# Fitting an antibody Fv to a greasy helical patch

The chemical problem at this site was how to cover a mostly nonpolar surface. Helical stretches presented methionine, alanine, isoleucine and phenylalanine, with a few charges around the rim, and side chains like these offer a binder little to hydrogen-bond with. The target was a PPPDE domain-containing protein from Nematocida, possibly just one domain of it.

Target sequence: MASVQLWVYNIGNDAALEMIRAALGVKIEGIWHTSLYVYEKEYYFMSGIRKDLPGTSPFGAPVKKIDLGDTEVTEKEFAEYLEVINDLYTEGTYHIIRHNCNHFTNEISLRLVNKQVPAYIMDVAKLFEDTPFEVFLSGITPGIQ

Starting Fv: VH: EVKLEESGGGLVQPGGSMKLSCAASGFSSLAYQIDWVRQSPEKGLEWVAEIFSFLGLQAIHYAESVKGRFTVSRDDSKSSVYLQMNSLRAEDTGIYYCSGLFARYWGQGTLVTVSA VL: QVVLTQSPGIMSASPGEKVTITCSASSSVKFMYWFQQKPGTSPKLWIYSASKLASGVPARFRGSGSGTSYSLTISRMEAEDAATYYCQQIGNYPYTFGGGTKLEIK

Modelled complex:
């Protein structure tokens, strides 16, 4: 049995939150990135599926760690699962609204412990659906600056 | 708080070049959205280009009529966005505005006249 | 490219009259902005997302519509409402504007 935690990062800043308020008329407290901590590693989606030493990602310190419970899935079984879904989570498939880091975290949380990422985290991306903000974002090509 | 001010307009011959500036005080270097929009009696209002930066993502888009001739850039140290206009044509004549934060802020405009 | 056709091109209204300006799109768009412009000034965002009033816009203004048909309505014309109004679609690149409607006070 391995313990599974959801690590929550606030990647929002005042300028980004003001943009959301200006475009959508909605005030939110943050823009969330999540990862899973299990097998003494941190798993997340950024330019593909990442498996790193805990706390080494470029997102700083998590603002919250949520205990999701224990999994009977072994690290080997999980690695095999990640290979099966690898083509779904690539630099080219990333979409800030419809296929982001939290969608990956939600999928692997369901696989490991049959739990969803909390709604307040997932709901931020839904705010952009069918809004002018989605139109502006649809022109962004990942990896181009 | 947010203020936009265009500069750099004037008279230029066809085929010439000109660089417009949009001084954008009150915008963050971390997230911003700025358009260039031009206006003429013949064409009315016309969107020209957009620069957008949000959460480490950046995109620049152009109207088809200016693609390949115009380039948008930003200088974070000067809080300014630029429109480099090359191979200018008579139909590029107009008042050029910058607008920001999804059209909530507008500068006063700068006149560009392309005439022989 | 989406073509926006505004109607009428020019109109006059007496104080207190209801005014309706239309904007028709050549194909369906998700979002319509409206701008007010007075001579010698920059455009001002007036209505966004088809129906939401921008900051400082009087409550007598209303935006409505979806798909290919949009309108701006003034419930009671006032002298300060005399201006040119432009629609702009924010649904497809390139963003396109209507030709404008010049609204005059009688």
């Amino acid at each position: 049995m391995a313990s599974v935690q959801l690590w929550v990062y606030n990647i929002g800043n005042d300028a980004a939150l003001e943009m959301i308020r200006a475009a959508l008329g909605v005030k939110i407290e943050g823009i969330w990135h999540t990862s899973l901590y299990v097998y003494e590693k941190e798993y997340y989606f950024m330019s593909g599926i990442r498996k790193d030493l805990p706390g080494t990602s470029p997102f700083g310190a998590p603002v919250k760690k949520i205990d999701l419970g224990d999994t009977e899935v072994t690290e080997k079984e999980f690695a095999e699962y990640l290979e099966v879904i690898n083509d779904l989570y690539t630099e080219g498939t990333y979409h800030i609204i419809r296929h982001n880091c939290n969608h990956f975290t939600n999928e692997i949380s369901l696989r490991l412990v049959n739990k969803q990422v909390p709604a307040y985290i997932m709901d931020v991306a839904k705010l952009f659906e069918d809004t002018p903000f989605e139109v502006f974002l649809s022109g962004i090509t990942p990896g181009i600056q | 708080e947010v203020k936009l001010e265009e500069s750099g307009g004037g008279l230029v011959q066809p085929g010439g070049s000109m660089k417009l500036s949009c001084a954008a005080s009150g915008f963050s270097s971390l997230a911003y959205q700025i358009d260039w929009v031009r206006q003429s009696p013949e064409k009315g209002l016309e969107w020209v280009a957009e620069i957008f930066s949000f959460l480490g993502l950046q995109a620049i888009h152009y109207a088809e009529s200016v693609k390949g001739r115009f380039t948008v850039s930003r200088d974070d140290s000067k809080s300014s966005v630029y429109l480099q206009m090359n191979s200018l044509r008579a139909e590029d004549t107009g008042i050029y505005y910058c607008s920001g934060l999804f059209a909530r802020y507008w500068g006063q405009g700068t006149l560009v006249t392309v005439s022989a | 490219q989406v073509v926006l056709t505004q109607s009428p091109g020019i109109m006059s209204a007496s104080p207190g009259e209801k005014v309706t300006i239309t904007c028709s799109a050549s194909s369906s768009v998700k979002f319509m902005y409206w701008f007010q412009q007075k001579p010698g000034t920059s455009p001002k965002l007036w209505i966004y997302s088809a129906s939401k009033l921008a900051s400082g816009v009087p409550a007598r203004f209303r935006g409505s519509g979806s798909g290919t048909s949009y309108s701006l309505t003034i419930s009671r014309m006032e002298a300060e409402d005399a201006a040119t109004y432009y629609c702009q679609q924010i649904g497809n690149y390139p963003y396109t504007f209507g030709g404008g409607t010049k609204l005059e006070i009688k």

All structures and binding outcomes here were computational predictions, and none was measured. Numbering runs sequentially along each chain, without an antibody numbering scheme. Binder residues are marked VH or VL, and unmarked residues belong to the target. Each round was compared with the parent, meaning the best design up to that point.

## The VH loops against the helices

Round 1 made the swap VH F54D, and predicted affinity fell sharply. In the parent, this CDR-H2 phenylalanine lay among Ala16, Met19, Ile20, Ile31, Phe128 and Phe133. The aspartate variant could not be placed reliably on the target. Most likely, a small charged group could neither fill that greasy space nor make up for the water it would have to shed.

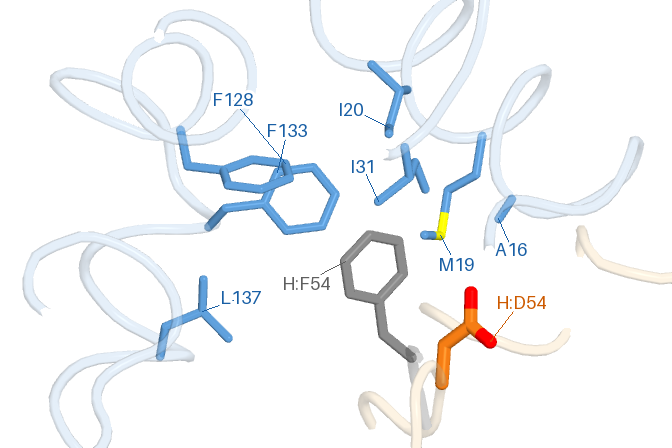
VH F54D near target Met19, Ile20, Ile31 and Phe133, with the old side chain gray, the new one orange and target residues blue. Dashes in these pictures mark polar contacts in a single prediction; the text goes by what most predictions agree on, which may be fewer bonds.

In round 2, VH R104E left predicted affinity essentially unchanged. The CDR-H3 arginine had rested against Ala22, and glutamate kept that contact while adding a salt bridge to Arg21. Elsewhere, VH Phe54 reached Leu137 and VH Phe52 lost Phe133, among other shifts. The new ion pair brought no net benefit, perhaps because water competes well for charges at the rim. The parent stayed.

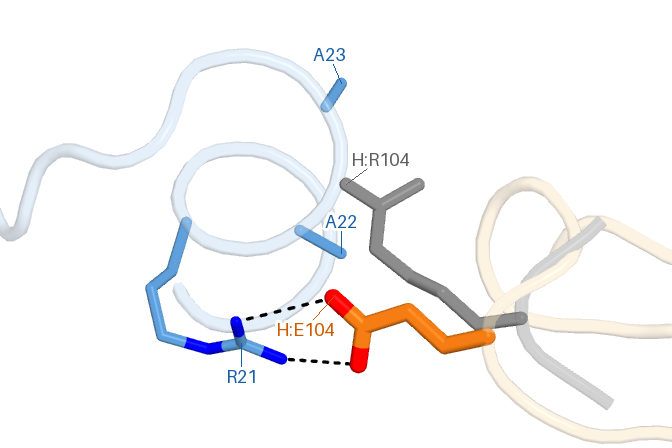
VH R104E beside target Arg21, Ala22 and Ala23.

Round 3 combined VH Y32F and VH A59G, and the pair was predicted to bind about as well as the parent. VH position 32, in CDR-H1, only grazed Met19 with or without its hydroxyl. VH Ala59, in CDR-H2, had brushed Ile140, while glycine made no consistent contact. Both seemed peripheral, and neither swap was kept.

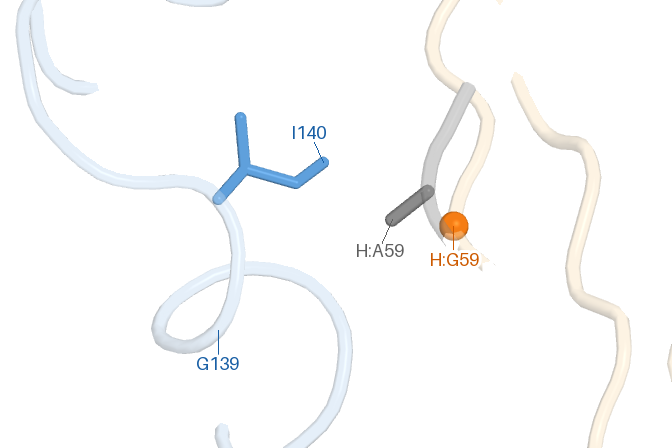
VH A59G near target Gly139 and Ile140.

## CDR-H3 and CDR-H1 around Met19

With VH L101D and VH R104E together in round 4, predicted affinity decreased. The CDR-H3 leucine had covered Met19 and Ala22, whereas aspartate reached only Met19. VH Glu104 touched Ala22 without its earlier salt bridge, and VH Gln33 picked up Phe136. Since VH R104E alone had been neutral, the likelier culprit was the aspartate, which put charge against a nonpolar surface.

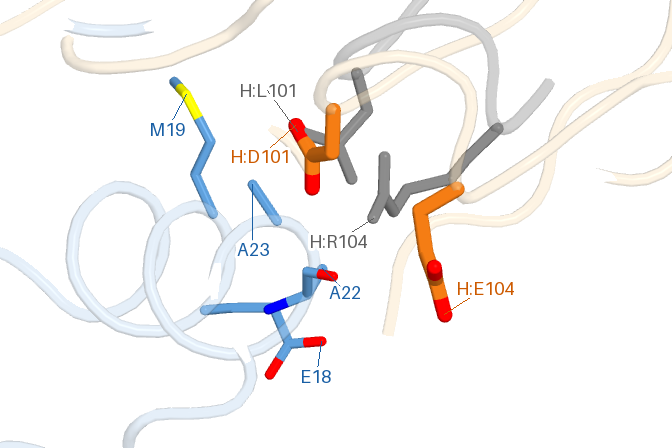
VH L101D and VH R104E near target Glu18, Met19, Ala22 and Ala23.

The round 5 variant, VH A31M, was predicted to bind far more weakly. The CDR-H1 alanine had sat against Ala15 and Ala16. With methionine there, no dependable arrangement of the complex emerged, so there were no new contacts to explain the drop.

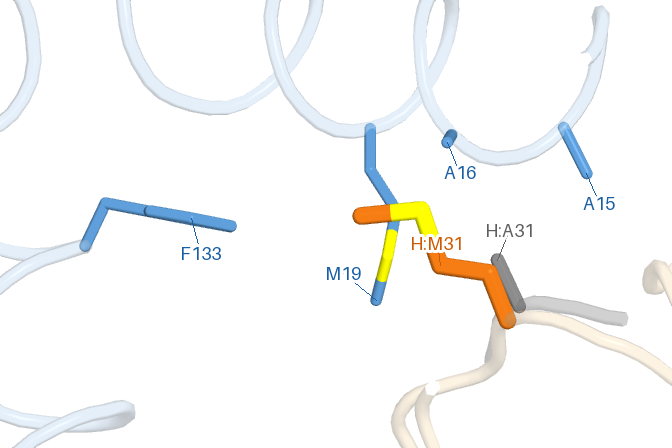
VH A31M laid onto the parent's pose, near target Ala15, Ala16, Met19 and Phe133.

Round 6 tried VH F102H, which brought a steep decrease in predicted affinity. This CDR-H3 phenylalanine had spanned the helical stretches, touching Met19 and Ala23 on one side and Phe133 on the other. The histidine variant had no trustworthy binding mode. Histidine is aromatic too, but its polar ring probably suited those neighbors poorly. The starting Fv remained the parent.

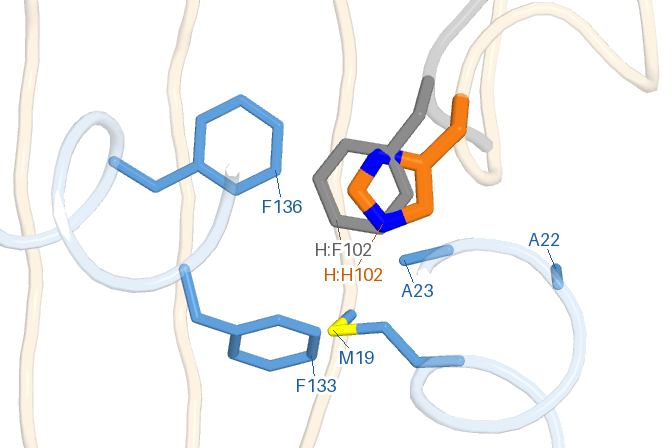
VH F102H among target Met19, Ala23, Phe133 and Phe136.

## The loops around Phe133 and Phe136

Round 7 paired VH L57F with VL F31A, and the design was predicted to bind more tightly. In CDR-H2, leucine had reached Ile140, and phenylalanine now covered Phe136 as well. In CDR-L1, the old phenylalanine had lain along Asp130, Thr131, Pro132 and Val135, while alanine only skimmed Asp130. The salt bridge from VL Lys30 to Asp130 also disappeared.

The new aromatic contact may have outweighed those losses, or trimming VL may have let the Fv settle better. Neither swap was tested alone, and both went into the new parent.

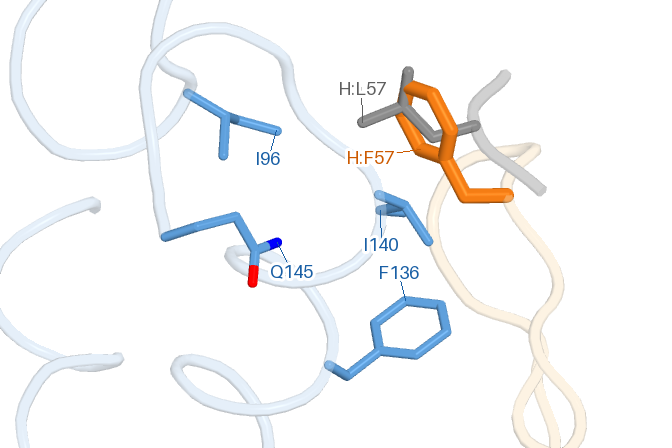
VH L57F near target Phe136 and Ile140.

VH A31L, in round 8, made no real difference to predicted affinity. In this parent the alanine touched Ala15 and Met19, and leucine shifted to Met19 and Phe133. VH Phe27 and VH Ser28 gained contacts, but VH Phe54 lost Ala16 and Met19, and VH Leu101 lost Ala22. It looked like an even trade and was not kept. Bulk alone therefore seemed a poor explanation for the methionine result, although the parent had changed in between.

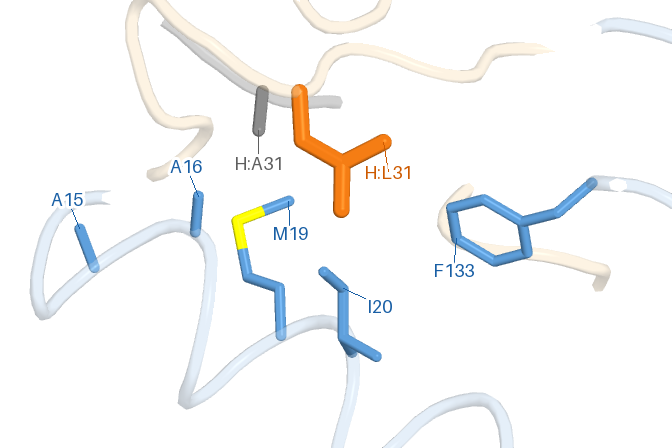
VH A31L near target Ala15, Ala16, Met19 and Phe133.

Predicted affinity decreased greatly in round 9, with VH F102Y and VL Y93F. VH Tyr102 kept Ala23 and Phe133 but gave up the phenylalanine's contacts with Met19 and Pro132. In CDR-L3, removing the hydroxyl left VL position 93 only glancing off Val135, where tyrosine had fitted closely. VH Phe54 and VH Phe57 both lost Phe136, and VH Arg104 lost a hydrogen bond to the Ala23 backbone. As with histidine, polarity at VH position 102 was a plausible cause, but the VL swap could have contributed.

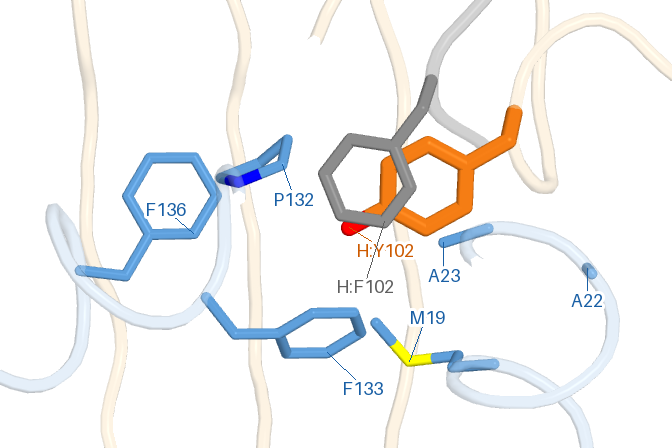
VH F102Y among target Met19, Ala23, Pro132 and Phe133.

Round 10 introduced VH F52P, and much weaker binding was predicted. The CDR-H2 ring had contacted Met19, Phe133 and Phe136, and the proline variant yielded no credible complex. Proline removed the aromatic surface and may also have distorted the loop carrying VH Phe54 and VH Phe57.

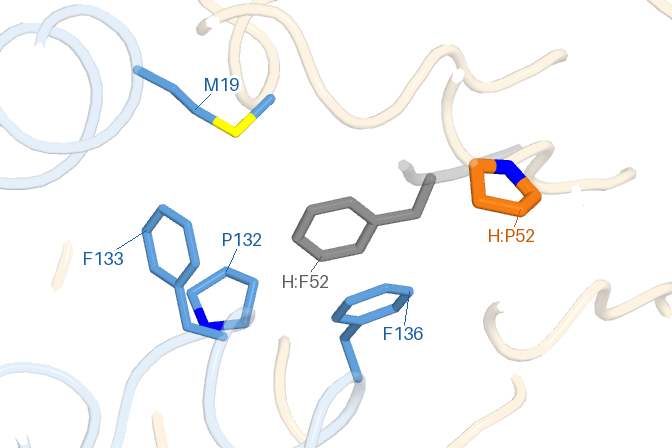
VH F52P laid onto the parent's pose, near target Met19, Phe133 and Phe136.

## CDR-L3 and the neighboring VH loops

For round 11 the swap was VL I90L, and predicted affinity increased. Both isomers sat against Pro132 from CDR-L3, so the local contact did not explain the gain. Farther off, VH Leu55 gained Ala16 and VH Leu101 gained Ala23, while VH Arg104 lost a hydrogen bond to the Ala22 backbone. Moving the side chain's branch point may have subtly reseated the VH loops. This design became the parent.

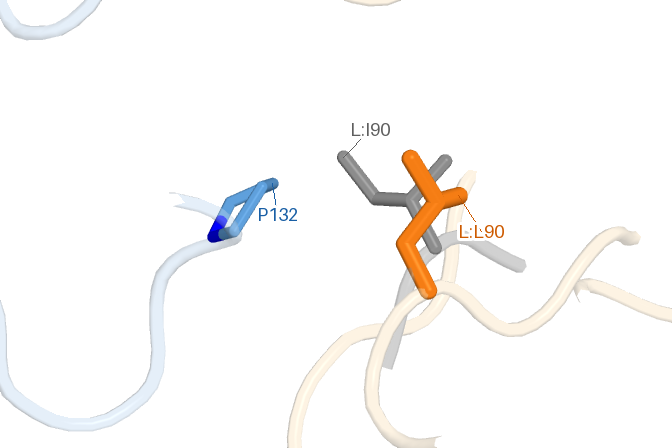
VL I90L beside target Pro132.

The round 12 pair, VH L101Q and VL G91A, was predicted to bind more weakly. Leucine had covered Met19, Ala22 and Ala23, but glutamine held only Met19. VL position 91 stayed at the fringe of Val135. VH Arg104 regained its hydrogen bond to Ala22, and VH Leu55 lost Ala16. The resemblance to the aspartate result suggested that VH position 101 needed a hydrophobe, though neither swap there was tested alone.

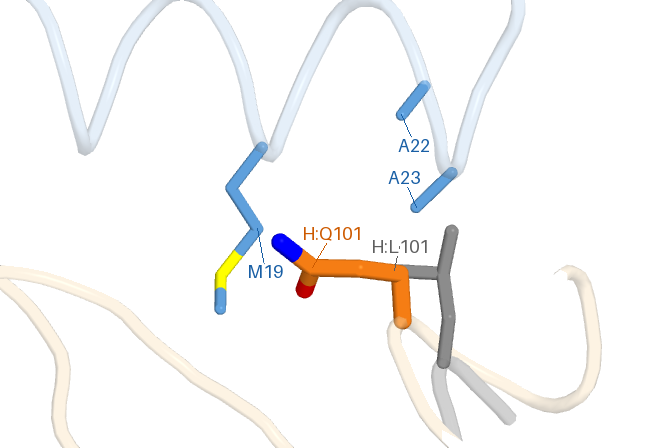
VH L101Q near target Met19, Ala22 and Ala23.

Round 13 put VH A31L together with VH Q58S, and predicted affinity held level. Leucine again exchanged Ala15 for Phe133, and VH Phe27 and VH Ser28 gained contacts, while VH Phe52 and VH Phe54 came away from Met19. In CDR-H2, glutamine had just brushed Phe136, and serine made similarly faint contact with Phe136 and Ile140. The parent was retained.

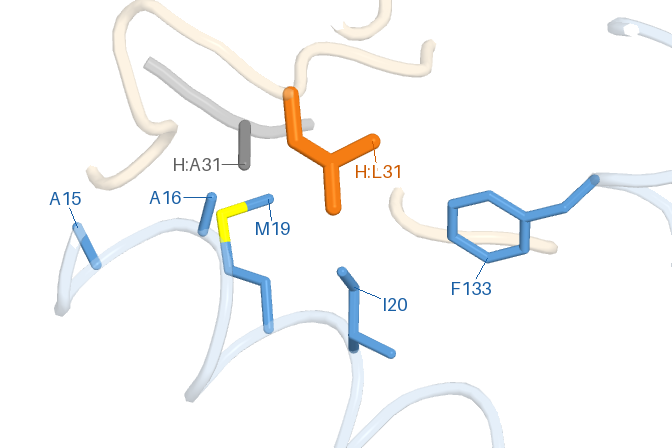
VH A31L near target Ala15, Met19, Ile20 and Phe133.

In round 14, VH L55W and VL G91F produced a large drop in predicted affinity. The CDR-H2 leucine had touched Ala16 and Ile31. Tryptophan left Ala16, lay against Ile11, Ile31 and Ile96, and hydrogen-bonded to the Ile11 backbone. VL Phe91 reached Thr131 and Pro132, where glycine had only skirted Val135, and the salt bridge from VL Lys30 to Asp130 returned. These added contacts did not explain the loss. Either large ring might have strained its loop.

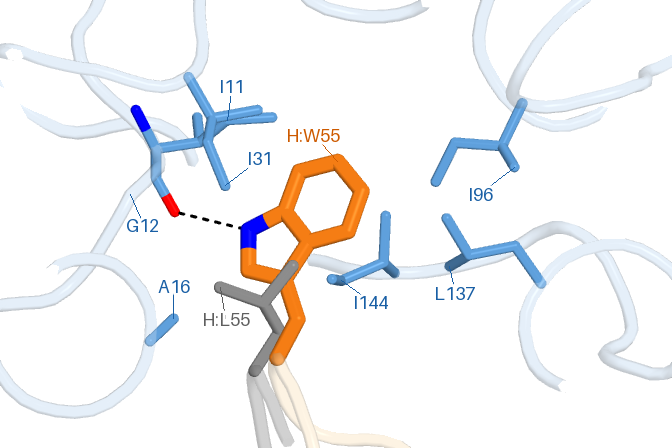
VH L55W near target Ile11, Ala16, Ile31 and Ile96.

Round 15 tested VH A31L alone on the current parent, with no appreciable change in predicted binding. Leucine once more reached Phe133 and VH Ser28 met Ala15 and Ala16, but VH Phe52 and VH Phe54 lost Met19. The swap again appeared to redistribute contacts, and alanine stayed.

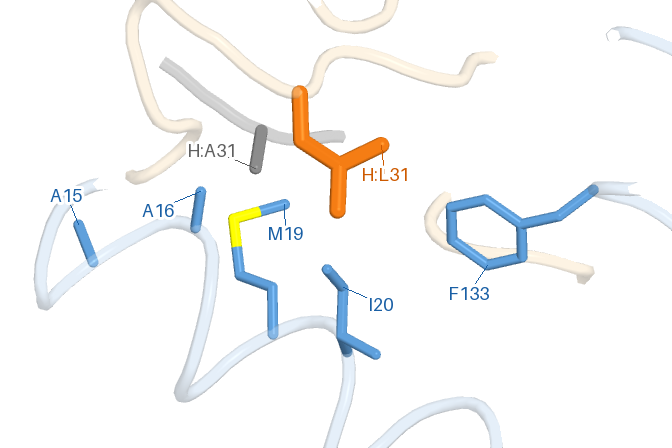
VH A31L beside target Ala15, Ala16, Met19 and Phe133.

## The whole interface

The best design was the round 11 variant, carrying VH L57F, VL F31A and VL I90L. It was predicted to bind far more tightly than the starting Fv, with a confidently modelled interface.

Final Fv: VH: EVKLEESGGGLVQPGGSMKLSCAASGFSSLAYQIDWVRQSPEKGLEWVAEIFSFLGFQAIHYAESVKGRFTVSRDDSKSSVYLQMNSLRAEDTGIYYCSGLFARYWGQGTLVTVSA VL: QVVLTQSPGIMSASPGEKVTITCSASSSVKAMYWFQQKPGTSPKLWIYSASKLASGVPARFRGSGSGTSYSLTISRMEAEDAATYYCQQLGNYPYTFGGGTKLEIK

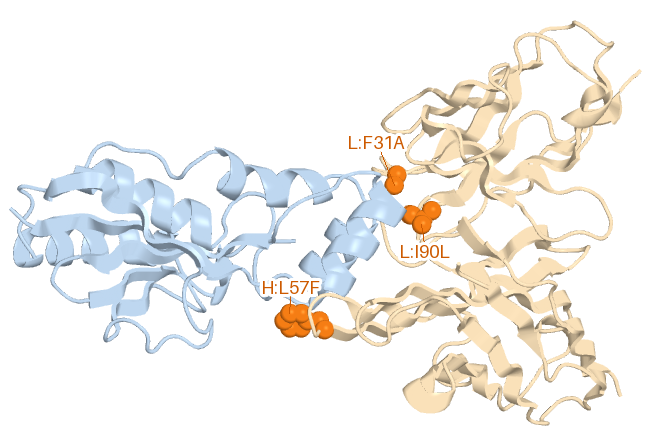
The final complex, with the target pale blue, the binder pale orange and side chains that differ from the start as orange spheres.

The predictions favored nonpolar coverage of target Met19, Phe133 and Phe136, built around phenylalanines at VH positions 52, 54 and 102. They also favored leucine at VH 101 over Ala22 and Ala23, and leucine at VL 90 against Pro132. Phenylalanine at VH 57, over Phe136 and Ile140, was favored as a pair with alanine at VL 31. VH 31 accepted alanine or leucine, and VH 104 accepted either charge.

The changes to avoid, on these predictions, were polar or charged groups in the greasy center, proline at VH 52, methionine at VH 31, and the pairing of large rings at VH 55 and VL 91. Added salt bridges and hydrogen bonds at the rim were no reliable guide to tighter predicted binding.